# A nanobody against a PemK/MazF family toxin

This site posed a mixed chemical problem: nonpolar side chains on strands and a helix lay beside loops with exposed backbone groups. A binder had to cover the greasy surface without stranding those polar groups. The target was a type II toxin-antitoxin system PemK/MazF family toxin from Lactobacillaceae, and the binder was a nanobody. All structures were models, and all binding outcomes were predicted from them rather than measured.

Target sequence: MKIFIANVSFDEQPNTTKRRPALVVAYNNQYVTAFKITSKFGSKSRSIQSTYFPILEWKKAGLYKASYVDTHKLYQISANAVFKRPPIGELTSNDVARLKLFIQKPTNISDES

Starting nanobody: EVQLQASGGGLVQAGGSLRLSCAASGSDSLLVYMAWYRQSPGKERELVAKSIIRKLSYADSVKGRFTISNDAAKNTVDLQMNSLKPEDTAVYYCNASSGPSADPGYPGINVWGQGTQVTVSS

A model of the two together, with the target as the first chain:
């Protein structure tokens, strides 16, 4: 799973986007499906914090500081916008395995749909 | 190539319990959506329970009676069905996707398992 810089909306300000690392989960010719990567943890609710996956080997992944995969929301982004530039890095195989286990563990987050 | 295999169906009397299991094999992809659907004769397939990125939800008709869970070590998604009613009689299907729904328009994997029959006698 490769990491790209992409425009991703803020949870607090959904009409505002910021360029930040995004973990690409799947893609086709039109769209990328991705998680947001962030180094900000403490400003989130405890419910949202429980969805933050700590990247253990963030330096090897090409990140400059300790970072989390924000799994509370999955973004669909234009493939053209994401793939204009090369990836900045890639999760290690160890962190991919850890993320798969993390994703499959249910939480007490309320269903939003 | 991802393959899903559903099992655990059978005949049970009303008020009884069954546990369905859906085993995934051959996938290195991140599966973020897992769900159980059911289809009664003459009706459309309907969603029963889903797990999206660690969030669980249920159809109103099964809330409090059914529980979806997963076992990452066995790579299975299970449906525990309690207090079964004749209306729960259906073929049950599991679905898994790398997108946030069963909609095949999302990029990545979207696969369906074979159905397993659940029959609840009155």
């Amino acid at each position: 799973m490769k990491i790209f810089i992409a425009n991703v909306s803020f949870d607090e300000q959904p009409n505002t986007t910021k360029r930040r690392p995004a973990l690409v989960v799947a893609y086709n010719n039109q769209y990328v499906t991705a998680f947001k990567i962030t180094s900000k943890f403490g400003s989130k609710s405890r419910s949202i914090q429980s969805t933050y996956f700590p990247i253990l080997e963030w330096k090897k992944a090409g990140l400059y500081k300790a970072s989390y995969v924000d799994t509370h929301k999955l973004y669909q982004i234009s493939a053209n916008a994401v793939f204009k530039r090369p990836p900045i890095g890639e999760l290690t195989s160890n962190d991919v395995a850890r993320l798969k286990l993390f994703i499959q563990k249910p939480t007490n987050i309320s269903d939003e749909s | 190539e991802v393959q899903l295999q559903a099992s655990g169906g059978g005949l049970v009397q009303a008020g009884g319990s069954l546990r369905l299991s859906c085993a995934a094999s051959g996938s290195d992809s991140l599966l973020v959506y897992m769900a159980w659907y059911r289809q009664s004769p003459g009706k459309e397939r309907e969603l029963v329970a889903k797990s999206i990125i660690r969030k669980l939800s249920y159809a109103d008709s099964v809330k409090g009676r059914f529980t979806i869970s997963n076992d990452a070590a066995k790579n299975t998604v299970d449906l525990q069905m309690n207090s079964l009613k004749p209306e729960d009689t259906a073929v049950y299907y599991c679905n898994a996707s790398s997108g946030p729904s069963a909609d095949p328009g999302y990029p990545g994997i979207n696969v369906w398992g074979q159905g397993t029959q659940v029959t609840v006698s009155s």

Numbering runs sequentially along each chain, without an antibody numbering scheme. Each mutant was built on and compared with the baseline, the best design up to that point.

## 1. D28P, R54L and S57G

In the binder's CDR1, D28 made a backbone hydrogen bond to target K100. In CDR2, S57 had no steady contact, while R54 hydrogen-bonded to the backbone of target S50, F102, K105 and T107 and lay against I103 and P106. The three replacements brought a large predicted loss.

The mutant could not be placed reliably. Leucine lacks arginine's side-chain hydrogen-bond donors, a plausible cause, though proline and glycine could also have disturbed the loops.

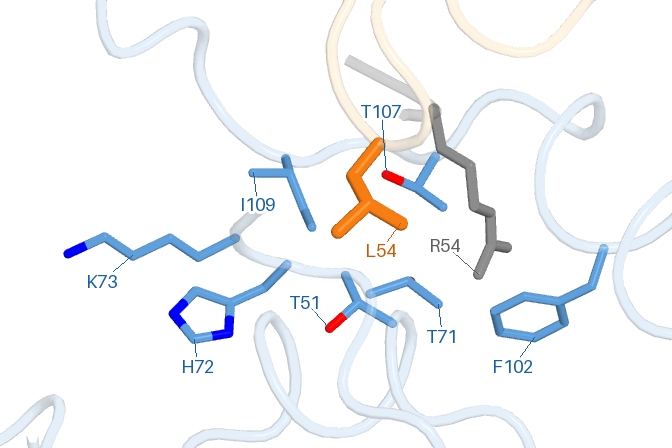
R54L overlaid on the earlier pose near target T51, F102 and T107, with the old side chain gray, the new one orange and target residues blue. Only one of the repeated predictions is pictured each time, with dashes for its possible hydrogen bonds; the discussion ignores those that don't recur across predictions.

## 2. S29I, R54L and G99V

R54L came this time with replacements at S29, which grazed target K100, and CDR3's G99, which grazed target L74. Predicted affinity fell sharply.

No dependable pose emerged. Losing arginine's bonds was again a likely cost, but two newly branched side chains may have contributed.

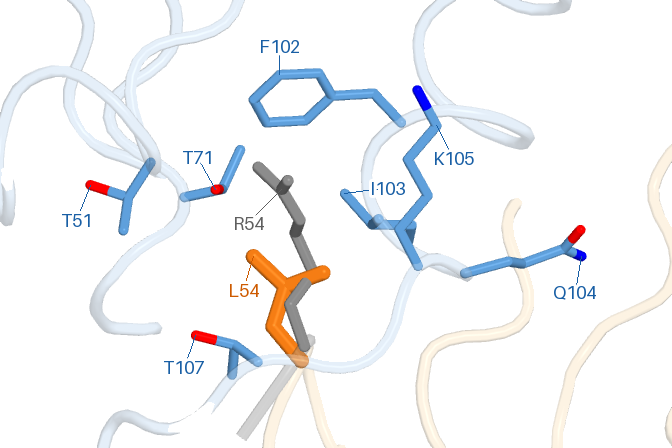
R54L beside target F102, I103, K105 and T107.

## 3. D28E, R54S and L56W

This mutant lengthened D28, shortened R54 and enlarged L56, which had rested on target P106. It was predicted to be very harmful.

Its position on the target was uncertain. Serine is polar but probably too short to span the backbone groups that arginine joined, although its effect was not isolated.

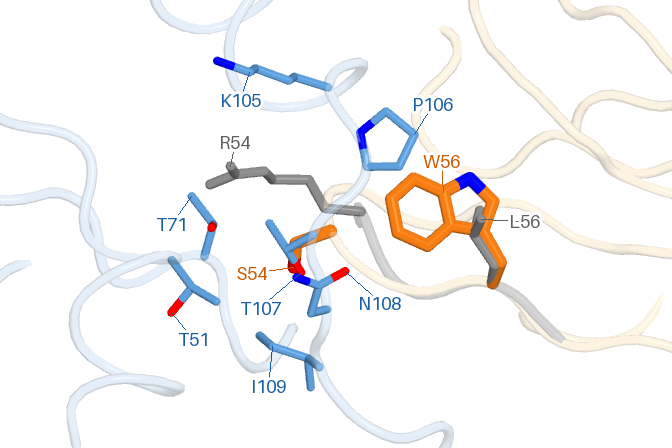
R54S and L56W overlaid on the earlier pose near target K105, P106 and T107.

## 4. L30S

L30 in CDR1 nestled among target M1, V25, K100 and I103. Serine alone caused a large predicted loss.

The model no longer settled on a convincing complex. A small hydroxyl group presumably left this largely nonpolar pocket unfilled, suggesting that leucine was an anchor.

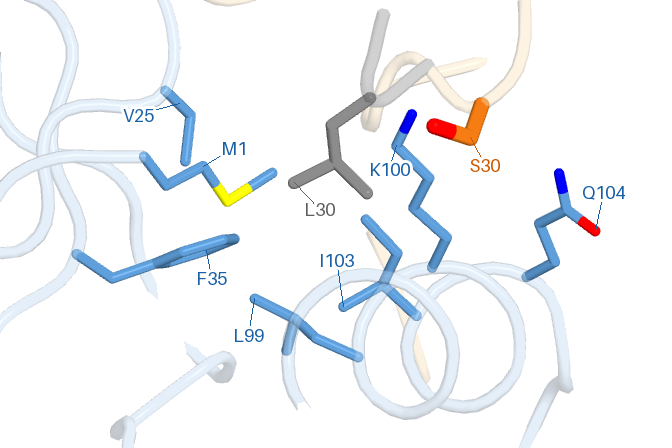
L30S among target M1, V25, K100 and I103.

## 5. I52F

I52 in CDR2 had no steady target contact. Phenylalanine was predicted to be helpful, and the mutant became the baseline.

F52 brushed target L74, and binder P107 gained packing against target T33. The larger ring may have extended nonpolar coverage or reseated the loops, since its own contact was light.

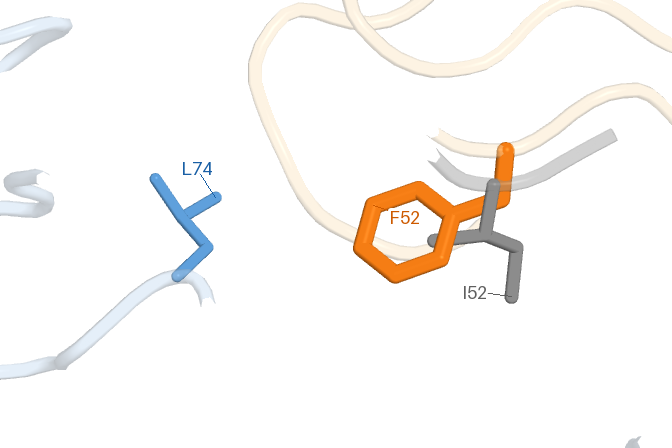
I52F beside target L74.

## 6. L56I, G99E and G108P

In this baseline L56 had no steady contact, G99 skimmed target L74, and G108 skimmed target A26 and Y27. With the three replacements, predicted affinity dropped steeply.

No reliable pose was found. Removing two CDR3 glycines may have restricted the loop's shape, and glutamate could have brought charge near a nonpolar surface, but neither was tested alone.

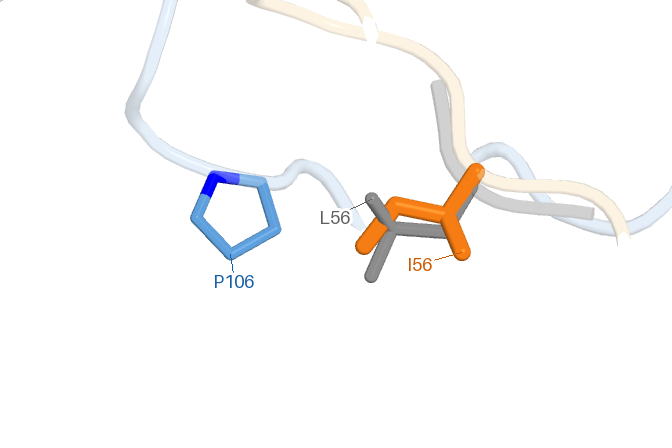
L56I overlaid on the earlier pose near target P106.

## 7. M34R

M34 in CDR1 made only glancing contact with target Q104. Arginine gave a predicted gain and was carried forward with F52.

R34 touched Q104 just as lightly, while binder V32 lost its packing on target I103 and R54 lost a backbone hydrogen bond to the same residue. These contacts did not explain the gain.

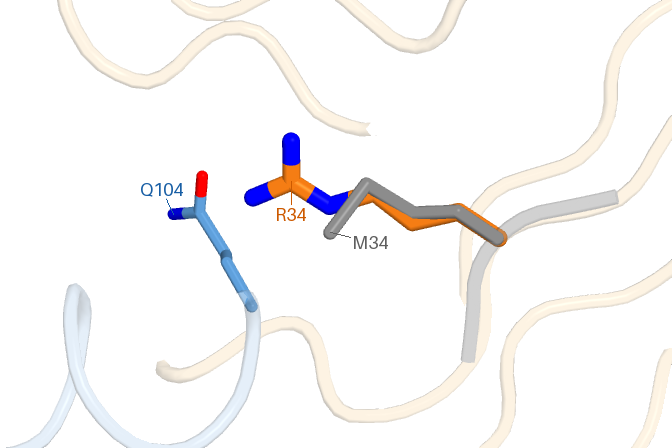
M34R beside target Q104.

## 8. S29G

S29 lay at the fringe of target K100. Glycine was predicted to be harmless, with no clear gain, so serine stayed.

G29 kept the faint contact, but binder D28 lost its hydrogen bond to K100. Neither that bond nor the serine hydroxyl appeared essential.

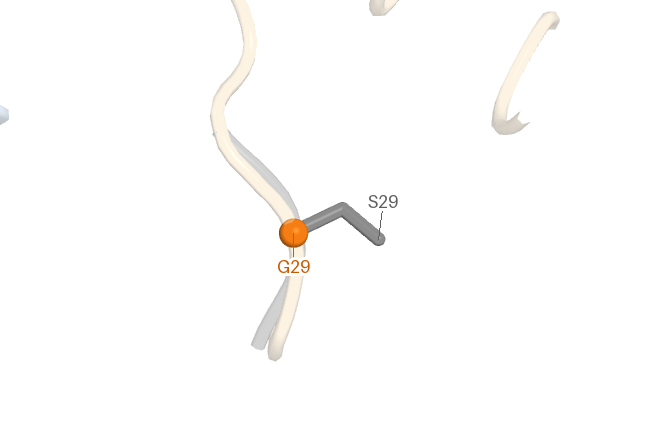
S29G, with no target residue close enough to be drawn.

## 9. S29V, R34H and R54Y

S29 and R34 lightly touched target K100 and Q104, respectively, and R54 held its network of bonds to the target backbone. Replacing all three was predicted to be severely harmful.

V29 and H34 had no steady contacts. Y54 lay against target T51, H72 and T107 without arginine's hydrogen bonds, and binder L56 lost the packing it then had on target P106. Aromatic bulk seemed a poor substitute for the network, though the other replacements may have mattered.

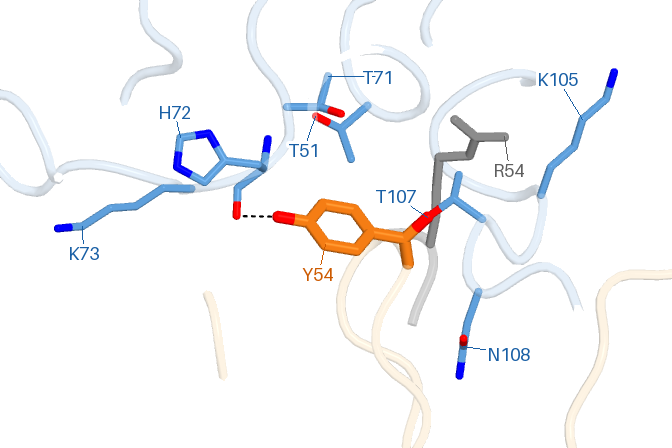
R54Y near target T51, H72 and T107.

## 10. P107H

P107 in CDR3 sat against target A26, Y27, N28, Y31 and T33. Histidine made predicted affinity fall a long way.

H107 formed a backbone hydrogen bond with Y27 but packed on that residue alone. Binder I53 gained target L74, while D28 lost its bond to target K100 and Y106 left target Q76. One new bond apparently could not repay the loss of proline's compact fit.

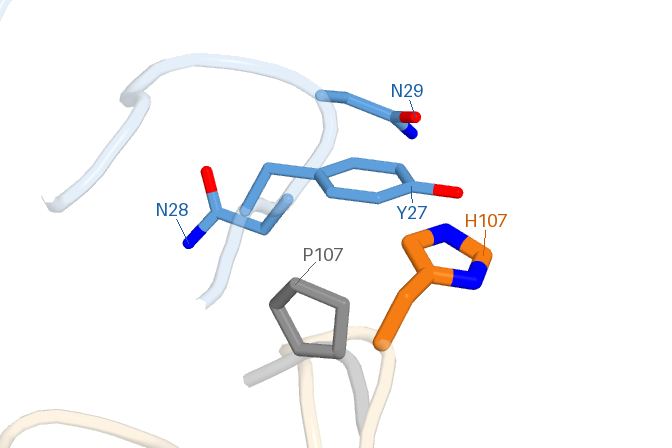
P107H near target Y27, N28 and N29, with the old binder overlaid on the new pose.

## 11. L30Y, L31I and I53R

L30 filled its pocket, now including target L99, while L31 grazed target I103 and CDR2's I53 packed on target F35 and I103. The combination produced a heavy predicted loss.

The mutant had no trustworthy pose. Tyrosine may have overfilled the pocket, or arginine may have buried a charge against nonpolar side chains.

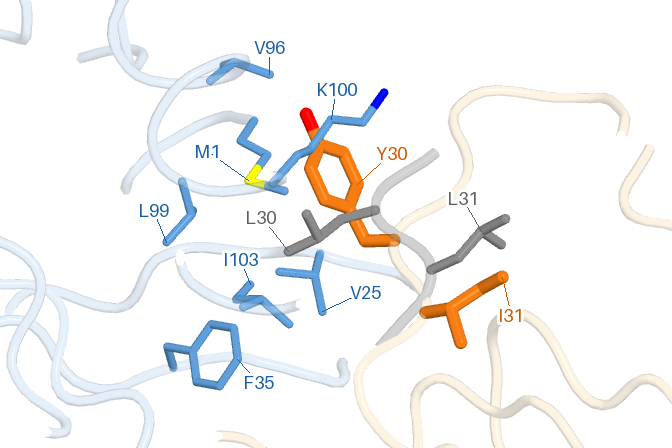
L30Y and L31I near target M1, V25, L99 and I103.

## 12. R34S

R34 was in marginal contact with target Q104. Serine was predicted to be harmful, though less so than the preceding mutant.

S34 had no steady contact. Reach or positive charge may have helped here, consistent with arginine also outperforming methionine, but so faint a contact left the reason uncertain.

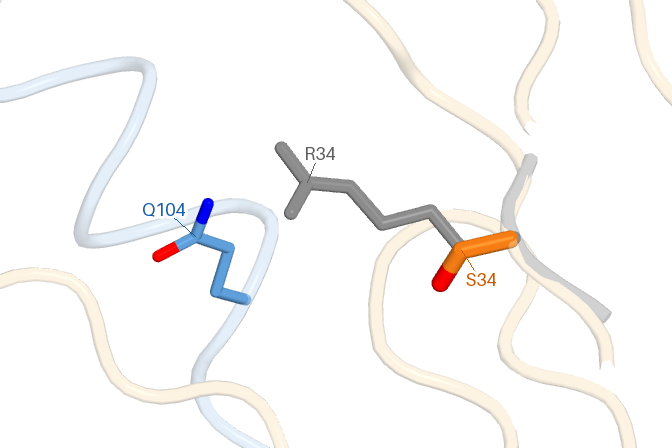
R34S near target Q104.

## 13. V32I, Y106D and I109L

V32 in CDR1 packed on target F35. In CDR3, Y106 packed on target Q76 and I109 had no steady contact. Predicted affinity fell markedly when all three were replaced.

I32 reached target V25 and L74 as well as F35, D106 only skimmed target N28 and Q76, and L109 stayed clear. The binder also lost R54's backbone bond to target T107, L56's packing on target P106 and P107's on target A26. Extra bulk at 32 or charge at 106 may have shifted the whole fit.

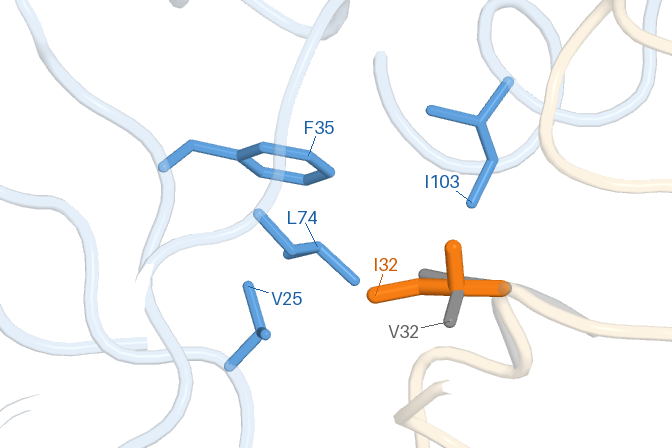
V32I among target V25, F35, L74 and I103.

## 14. S57R

S57 brushed target D111. Arginine left predicted affinity about the same and was not kept.

R57 touched target D111 and S113 only lightly. Opposite charges at this probably water-exposed edge seemed to offer little.

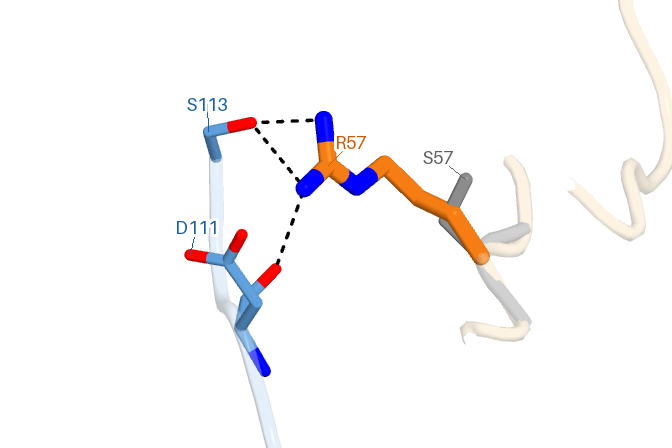
S57R near target D111 and S113.

## 15. S98T, A102G and I109V

Within CDR3, S98 grazed target V25, A26, T33 and L74, while A102 and I109 had no steady contacts. Predicted affinity rose, and all three replacements entered the baseline.

T98 kept the same light contacts, G102 and V109 made no steady ones, and binder Y106 lost its packing on target Q76. The loop may have settled more comfortably, but the contacts gave no explanation and no single replacement could be credited.

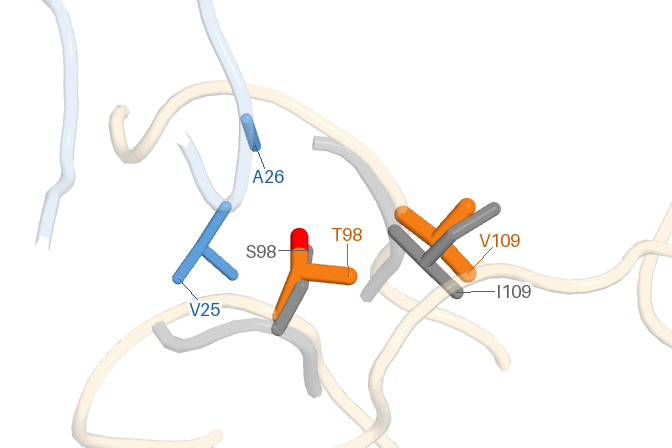
S98T and I109V near target V25 and A26.

## 16. T98I

T98 lightly touched target V25, A26, T33 and L74. Isoleucine was predicted to be strongly harmful.

I98 packed on A26 and T33. Binder I53 and Y106 gained L74, and G105 made a backbone hydrogen bond to target Q76, but L30 lost target L99 and I53 lost target I103. Where serine and threonine had fitted, the larger nonpolar group may have levered the binder away from the target helix.

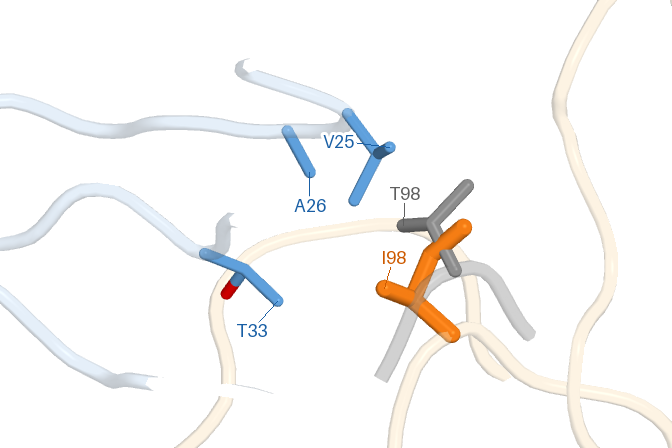
T98I beside target V25, A26 and T33.

## 17. G108L

G108 just reached target A26 and Y27. A large predicted loss followed its replacement by leucine.

L108 packed on target Y27 and N28, T98 gained A26, and R54 regained its backbone bond to target I103. However, binder P107 lost Y27 and I53 lost I103. Glycine's small size or backbone freedom probably helped seat the neighboring proline.

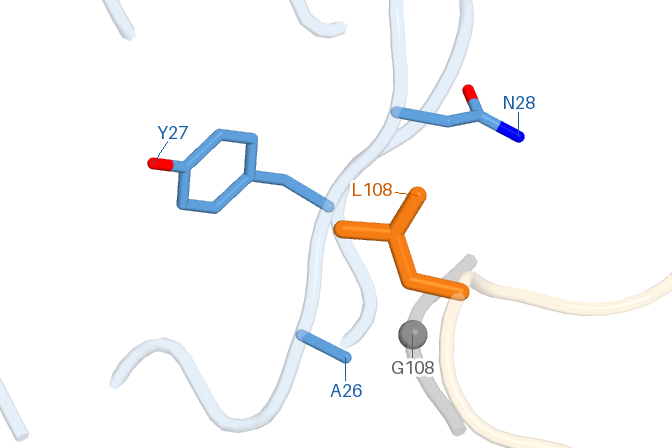
G108L beside target A26, Y27 and N28.

## 18. P107G

P107 still covered target A26, Y27, N28, Y31 and T33. With glycine, predicted affinity fell substantially.

G107 merely brushed A26, Y27 and N28. Since both larger histidine and smaller glycine gave up packing, proline's shape and rigidity seemed the likeliest requirements.

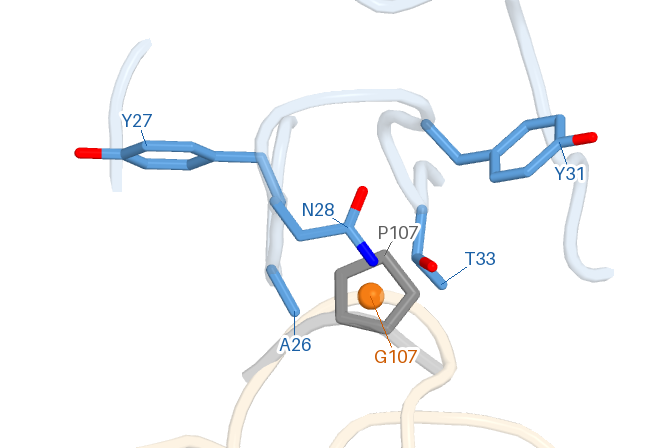
P107G near target A26, Y27, N28, Y31 and T33.

## What the predictions favor

The best design was mutant 15, carrying M34R, I52F, S98T, A102G and I109V. It had a confidently modeled interface and far higher predicted affinity than the start.

Final nanobody: EVQLQASGGGLVQAGGSLRLSCAASGSDSLLVYRAWYRQSPGKERELVAKSFIRKLSYADSVKGRFTISNDAAKNTVDLQMNSLKPEDTAVYYCNASTGPSGDPGYPGVNVWGQGTQVTVSS

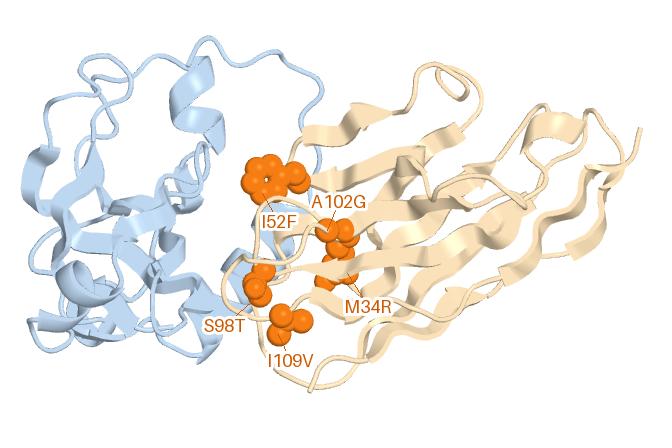
The final complex, with the target pale blue, the binder pale orange and side chains that differ from the start shown as orange spheres.

The predictions favored leucine at binder position 30, in the pocket of target M1, V25, L99, K100 and I103, and proline at 107, against target A26, Y27, N28, Y31 and T33. They also pointed to arginine at 54, bonding to the backbone of target S50, F102, K105 and T107, although it was never replaced alone.

Nonpolar binder residues supported these anchors: V32 and I53 on target F35, F52 on target L74 and L56 on target P106. In the framework, N70 bonded to the backbone of target Q104 and A72 packed on target L101, both untested. Arginine was preferred at 34 for unclear reasons, while 29 and 57 each tolerated a replacement.

The models favored small residues at 98 and 108, serine or threonine at the first and glycine at the second. They argued against shrinking L30, replacing P107, removing R54's hydrogen-bond donors, or adding CDR3 bulk that made new contacts at the expense of established ones.